# Nanobody variants against a Bacillus altitudinis RapH N-terminal domain-containing protein

Target, the RapH N-terminal domain-containing protein: MASIPSPVVAIKINEWYKHIKRFNVKEAQKLREEVRKEINVMEEDEQAVLYFQLMEFRHQLMTDYVQPSKEPLEKSDYLKAIEGQGKKMSAIILF

Starting nanobody, numbered sequentially rather than by an antibody scheme: DVQLVESGGGLVQPGGSLRLSCAASESPFSVTKIAWYRQGPGEQRELVAVILVTDELEYADSVKGRFTISRDNAKNMVYLLMSNLRPEDTAVYYCNRRPDRPWGQGTQVTVSS

Structure prediction before any mutation:
């Protein structure tokens, strides 16, 4: 079964982030669902998966801003998740 | 390249529970899917449960509602909690990223009175 090249997925993650930053909620959600399907069949690429995980967090921050009373994301919970994945996230966050 | 090590198997009575563990020595599980497989006597290896990169979970129909796969990224461990075990669950259990990757030795689960 053919895998998706990781650069193709990374490009779509970039488009997803563009919509997150502008609070284009519906388009960001559409792209998130597409990326989630593709990341599961993508060629192995640790950096691309870390980038995806950062973008999942940014998406959750966007949705929490628009619906703050449902599933608030505490900053300490975010830091625990990042530290649980190790120090490799620092390289992804800087970009 | 990364060797996965299975543990936690044993002999249990029908209806009992076991938790299997999958450990990696070098790579974080947080960035790859991990699956449990099993091979009963004289049978082909079959997929049991999957935890995807997205943390979405998939189960074989024969174990739905009885088995739970989970991941602890801080400990770099994947688990298979098996409940309400039946004699047909008797098998060697393996964890792996994909079937074309090297297999570990597995851990024997035997469900017998």
């Amino acid at each position: 079964m053919a895998s998706i090249p990781s650069p193709v997925v990374a490009i779509k993650i970039n488009e997803w982030y563009k919509h997150i930053k502008r609070f284009n909620v519906k388009e960001a959600q559409k792209l998130r669902e597409e990326v989630r399907k593709e990341i599961n069949v993508m060629e192995e690429d640790e950096q691309a998966v870390l980038y995806f995980q950062l973008m999942e967090f940014r998406h959750q921050l966007m949705t929490d801003y628009v619906q703050p009373s449902k599933e608030p994301l505490e900053k300490s919970d975010y830091l625990k998740a990042i530290e649980g994945q190790g120090k490799k996230m620092s390289a992804i966050i800087l970009f | 390249d990364v060797q996965l090590v299975e543990s936690g198997g044993g002999l249990v009575q029908p209806g009992g529970s076991l938790r299997l563990s999958c450990a990696a020595s070098e790579s974080p599980f947080s960035v790859t899917k991990i699956a449990w497989y099993r091979q009963g006597p004289g049978e082909q290896r079959e997929l049991v449960a999957v935890i995807l990169v997205t943390d979405e979970l998939e189960y074989a129909d024969s174990v739905k509602g009885r088995f739970t796969i989970s991941r602890d990224n801080a400990k770099n461990m994947v688990y298979l909690l098996m409940s309400n075990l039946r004699p047909e669950d008797t098998a060697v259990y393996y964890c792996n990223r994909r079937p074309d990757r090297p297999w570990g030795q597995g851990t024997q689960v035997t469900v017998s009175s």

All structures and binding effects described here were computed, not measured.

1. Ser30Tyr and Thr54His changed the binder's CDR1 and CDR2. The Ser30 backbone had hydrogen-bonded to target Gln53, while Thr54 lay against target Arg36, Asn40 and Phe52 and hydrogen-bonded to Asn40. With these edits, the target was predicted to find the binder a looser partner. No reliable bound structure emerged, so crowding by the two rings was only a possible cause. The start remained the working design.

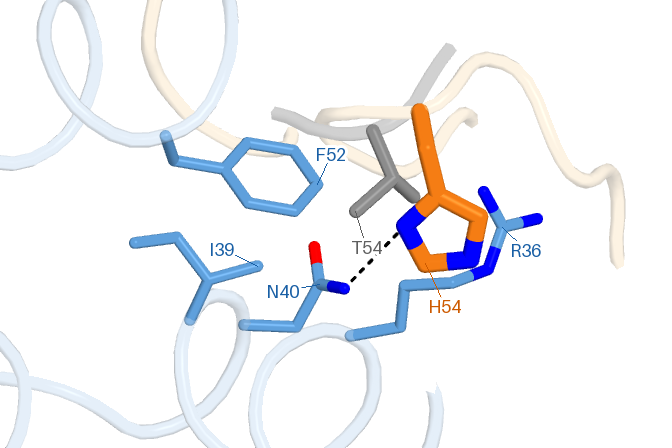
Thr54His, with the old side chain in gray, the new one in orange, and target Arg36, Ile39, Asn40 and Phe52 in blue. Here and below, any dashes link polar atoms that lie close in one sampled model; the text follows the consensus of the predictions, so the two can differ.

2. Val31Phe in CDR1 came with Arg97Tyr in CDR3. Val31 had rested on target Glu46, Val49 and Leu50, and Arg97 had grazed target Glu44. Predicted target engagement was comparable to the working design's, and neither edit was kept. The binder shifted, leaving Phe31 brushing target Val49 and Gln53 and Tyr97 without a lasting partner. The phenyl ring may have fitted poorly in valine's place.

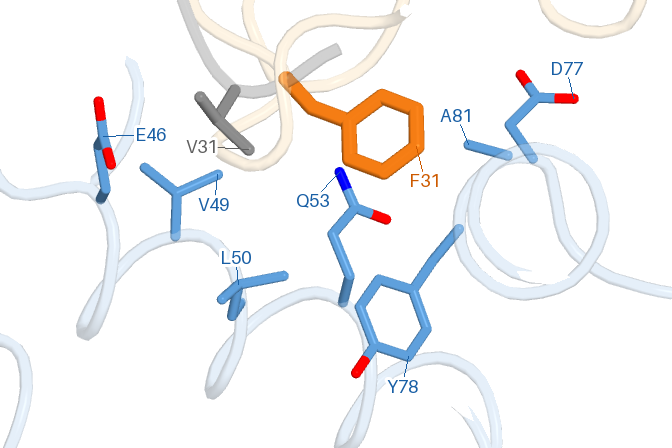
Val31Phe among target residues including Glu46, Val49, Leu50 and Gln53.

3. Leu52Gly removed a CDR2 side chain that touched target Asn40, and Arg98Tyr replaced a CDR3 residue salt-bridged to target Glu44. With the working design as the baseline, the pair sharply lowered predicted affinity and was dropped. The binder could not be placed reliably. Lost packing, lost charge or glycine's flexibility could have contributed.

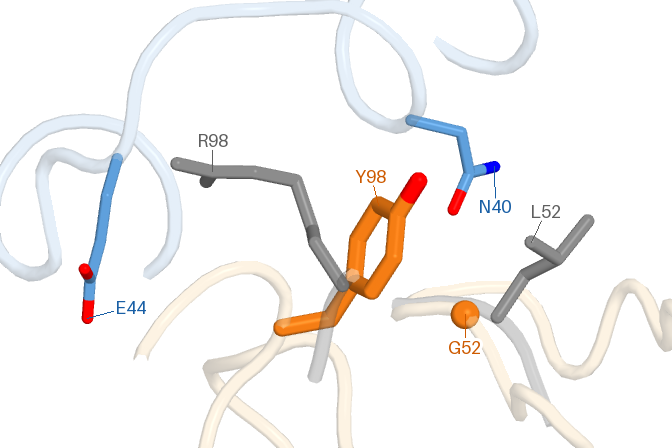
Leu52Gly and Arg98Tyr with target Asn40 and Glu44.

4. Val31Leu and Val53Ile each added one carbon. Val31 had contacted target Glu46, Val49 and Leu50, and Val53 in CDR2 had contacted target Val49 and Phe52. Modelled binding improved, and both edits entered the working design. The old contacts persisted, Ile53 also reached target Ile39, and binder Ile53 and Thr54 gained backbone hydrogen bonds to target Asn40. Together the edits probably covered this nonpolar helical surface more fully.

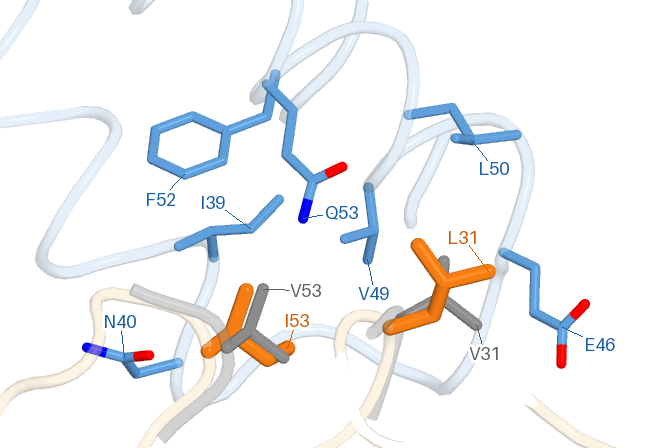
Val31Leu and Val53Ile with target residues including Ile39, Asn40, Val49 and Phe52.

5. Leu52Thr and Thr54Asp changed two binder residues that met target Asn40, with Thr54 also touching target Arg36 and Phe52. So edited, the binder was expected to be a much looser partner, and the variant was set aside. No dependable complex was obtained. The more polar pair may have disrupted the fit around target Asn40.

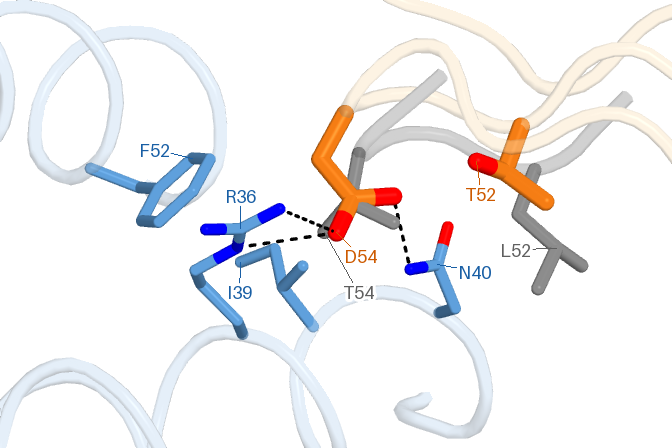
Thr54Asp and Leu52Thr with target Arg36, Ile39, Asn40 and Phe52.

6. Phe29Val altered a CDR1 residue with no consistent target contact, and Arg98Lys altered a salt-bridge partner of target Glu44. Computed engagement was greatly improved relative to the working design, and both edits were carried forward. Val29 likewise had no stable contact, and Lys98 lay against Glu44 without the salt bridge. These contacts did not explain the gain, and neither edit was tested alone.

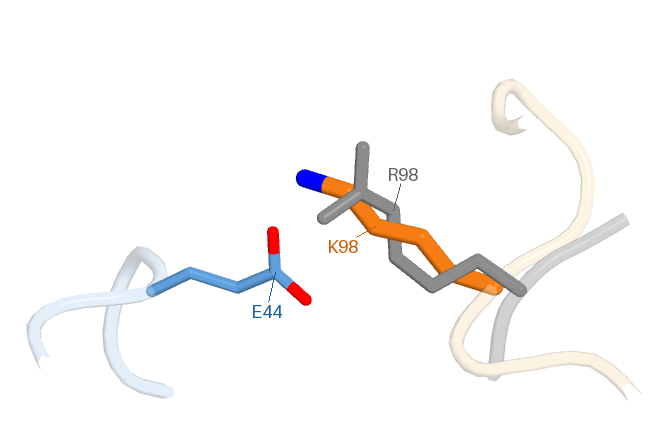
Arg98Lys beside target Glu44.

7. Leu31Ile was paired with Thr54Arg. Leu31 had covered target Glu46, Val49 and Leu50, while Thr54 touched target Arg36 and Phe52 and hydrogen-bonded to Asn40. Against the working design, predicted affinity fell steeply, and the edits were dropped. Ile31 lost Leu50, and Arg54 lost Asn40 and sat near the positive Arg36. Binder Glu56 also lost its hydrogen bond to Asn40. Repulsion and these losses likely outweighed new contacts, including a salt bridge from binder Arg97 to target Glu46.

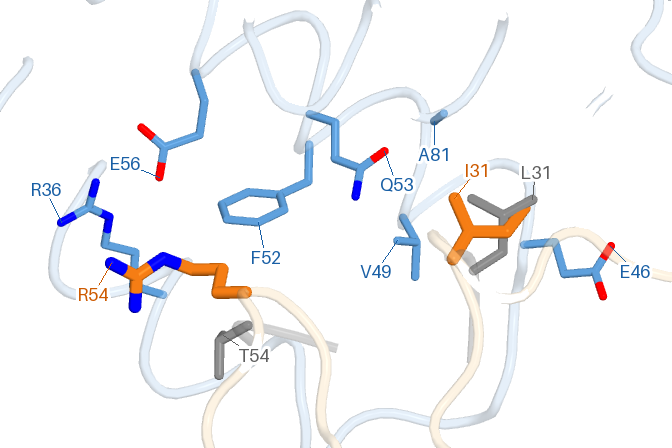
Thr54Arg and Leu31Ile near target Arg36, Glu46, Val49 and Phe52, with the old binder laid onto the new pose.

8. Lys98Asp and Arg101Asp reversed two CDR3 charges. Lys98 had leaned on target Glu44, and Arg101 had formed a salt bridge with it. Predicted binding suffered badly, and the working design stood. No trustworthy structure resulted, but two carboxylates would plausibly repel the target's glutamate.

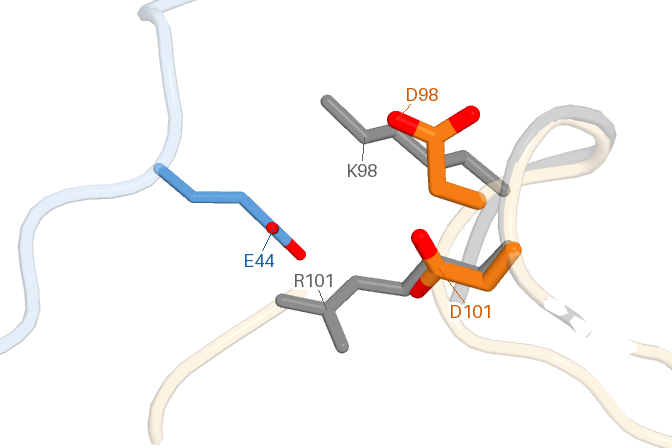
Lys98Asp and Arg101Asp near target Glu44, with the variant laid onto the earlier pose.

9. Leu52Ile reshaped a side chain resting on target Asn40, and Arg97Tyr replaced one that skimmed target Glu44. The target was predicted to find this variant a far looser partner, and it was not kept. Its placement was uncertain. Arg97Tyr had appeared in variant 2 without a net cost, which cast suspicion on isoleucine's branching at 52, although the backgrounds differed.

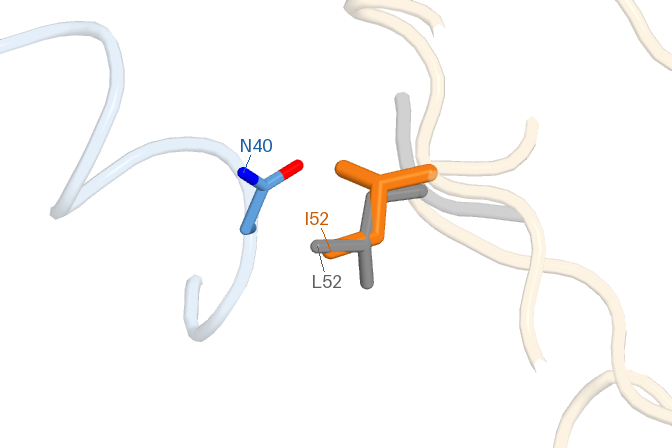
Leu52Ile near target Asn40, with the variant laid onto the earlier pose.

10. Ser30Val came with Ile53Phe. Ser30 had bonded through its backbone to target Gln53, and Ile53 had sat against target Ile39, Val49 and Phe52, with a backbone bond to Asn40. Modelled engagement was greatly reduced, and both edits were discarded. Val30 met target Tyr78 instead, and binder Pro28 reached target Ile82 and Gln85. Phe53 gained a backbone bond to Gln53 but lost Phe52, while binder Thr54 lost its packing against Asn40 and Phe52. The larger ring may have displaced CDR2.

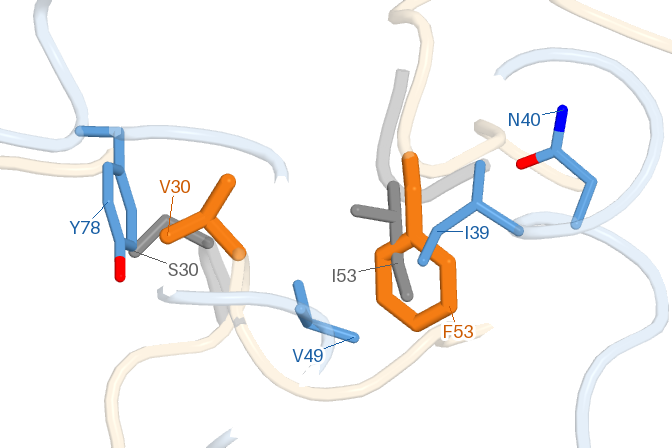
Ile53Phe and Ser30Val near target Ile39, Asn40, Val49 and Tyr78, with the old binder superposed on the new pose.

11. Ser27Tyr and Leu31Thr both lay in CDR1. Ser27 had hydrogen-bonded to target Glu46, and Leu31 had touched target Glu46, Val49 and Leu50. Relative to the working design, the pair lowered computed affinity and was left out. Tyr27 had no lasting contact, and binder Lys33 lost its hydrogen bond to the target's Asn40 backbone. Thr31 kept leucine's neighbors but probably offered them less nonpolar surface.

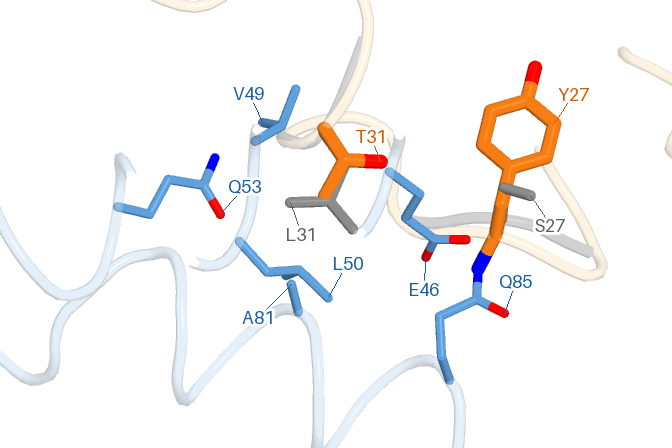
Leu31Thr and Ser27Tyr near target Glu46, Val49 and Leu50, with the old binder superposed on the new pose.

12. Leu52Trp enlarged a residue touching target Asn40, and Arg101Gln neutralized one salt-bridged to target Glu44. Predicted binding suffered, so neither was retained. Trp52 still met Asn40, and binder Thr54 gained a backbone bond to target Arg36. However, Gln101 disengaged and binder Lys33 lost its bond to Asn40, either of which might account for the decline.

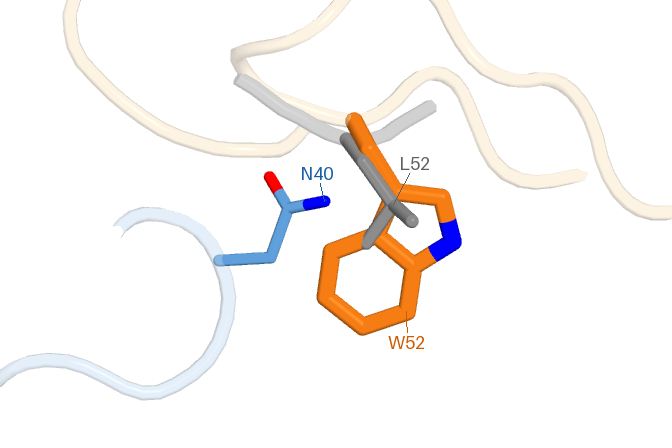
Leu52Trp beside target Asn40.

13. Lys98Ala and Arg101Asn removed two positive side chains that contacted target Glu44. With both built in, the binder was modelled as a looser partner, and the working design stayed unchanged. Neither new residue held a target contact, suggesting that CDR3 benefited from reach and positive charge here.

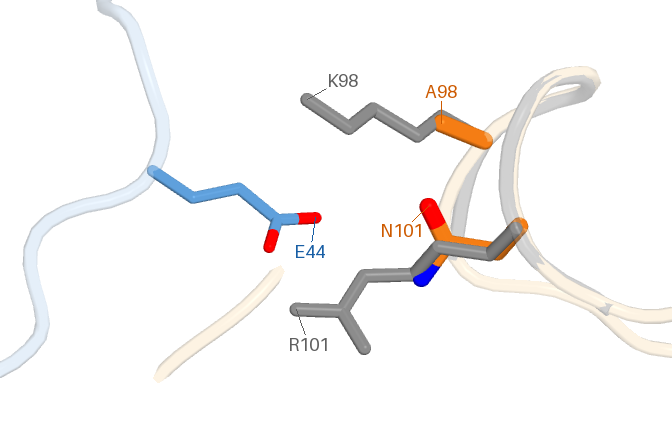
Lys98Ala and Arg101Asn near target Glu44, with the old binder laid onto the new pose.

14. Thr54Asp alone replaced the threonine that nestled among target Arg36, Asn40 and Phe52 and hydrogen-bonded to Asn40. Predicted engagement fell far below the working design's, and the edit was dropped. Asp54 gained a salt bridge and a backbone bond to Arg36 and still hydrogen-bonded to Asn40. It lost the packing against Asn40 and Phe52 and the backbone bond to Asn40, and binder Glu56 lost its Asn40 bond too. Charge pairing apparently could not replace threonine's close fit.

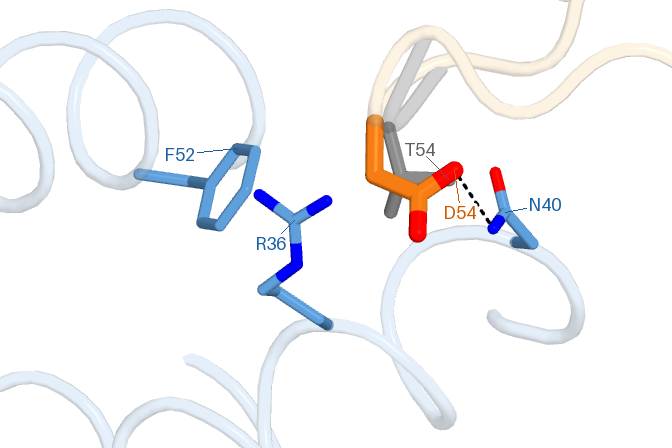
Thr54Asp near target Arg36, Asn40 and Phe52, with the old binder laid onto the new pose.

15. Lys98Gly and Arg101Asp changed the lysine that lay against target Glu44 and the arginine salt-bridged to it. From the working design's baseline, expected affinity declined, and the pair was not adopted. Gly98 made no stable contact, Asp101 put a negative charge near Glu44, and binder Lys33 lost its bond to target Asn40. Attraction had probably given way to repulsion.

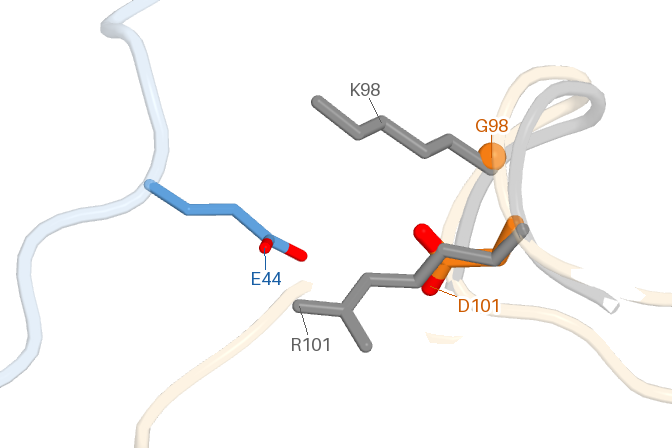
Arg101Asp and Lys98Gly with target Glu44.

16. Ser30Thr and Leu31Lys changed the serine backbone-bonded to target Gln53 and the leucine lying on target Glu46, Val49 and Leu50. Computed binding suffered heavily, and neither edit was kept. Thr30 retained its bond and added target Ala81. Lys31 traded Leu50 for target Gln85 and approached target Lys87, while binder Lys33 and Lys98 lost their respective contacts with target Asn40 and Glu44. A charge on a largely nonpolar patch, near another lysine, was the likelier problem.

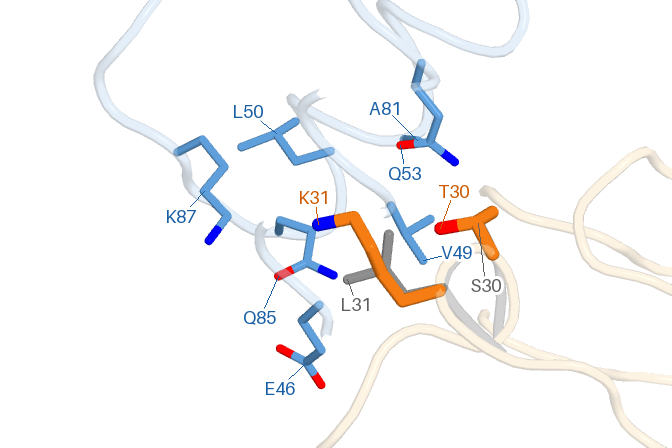
Leu31Lys and Ser30Thr near target Glu46, Val49, Gln53 and Lys87, with the old binder superposed on the new pose.

17. Thr32Tyr alone enlarged a CDR1 residue that had only brushed target Glu44. With this edit, the target was predicted to find the binder a tighter partner, and it joined the working design. Tyr32 lay against target Glu44 and Glu46 and hydrogen-bonded to Glu46. The ring's reach and its hydroxyl apparently outweighed the loss of binder Arg101's salt bridge to Glu44.

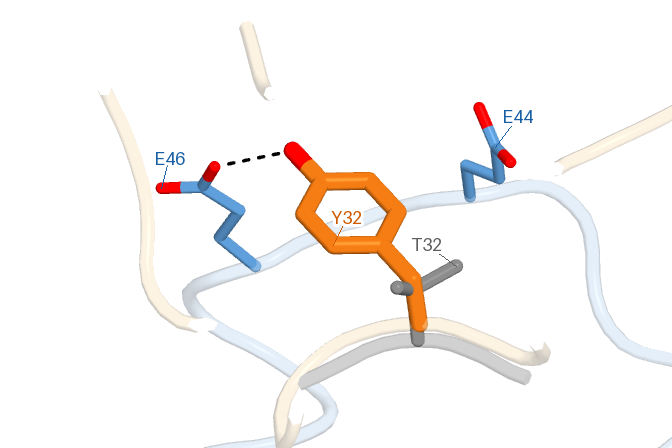
Thr32Tyr with target Glu44 and Glu46.

Variant 17 was the best design overall, carrying Phe29Val, Val31Leu, Thr32Tyr, Val53Ile and Arg98Lys. Its predicted binding was far better than the start's, and its interface was modelled with confidence.

Final sequence: DVQLVESGGGLVQPGGSLRLSCAASESPVSLYKIAWYRQGPGEQRELVAVILITDELEYADSVKGRFTISRDNAKNMVYLLMSNLRPEDTAVYYCNRKPDRPWGQGTQVTVSS

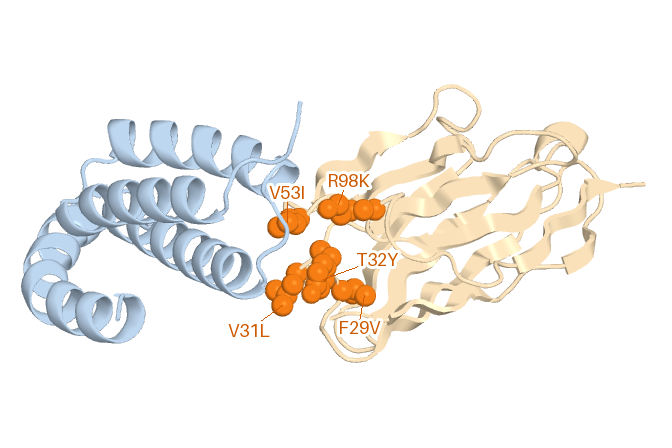
The final complex, with the target pale blue, the binder pale orange and side chains that differ from the start as orange spheres.

On the target's helical surface around Ile39, Val49 and Phe52, the predictions favored medium-sized aliphatic side chains, namely binder Leu31 and Ile53. Around target Asn40, they favored binder Leu52 and the small, neutral Thr54, supported by hydrogen bonds from binder Lys33 and Glu56. The target's acidic Glu44 and Glu46 were best matched by binder Tyr32 and a positive CDR3, where Lys98 touched Glu44 and Arg97 supplied the final salt bridge. Small serines at binder 27 and 30 added hydrogen bonds to target Glu46 and Gln53.

The predictions most directly disfavored aspartate at binder 54. On the less certain evidence of paired edits, they also argued against bulky residues at 53 or 54, replacing Leu52, polar or charged residues at 31, and neutralizing or reversing the charges at 98 and 101.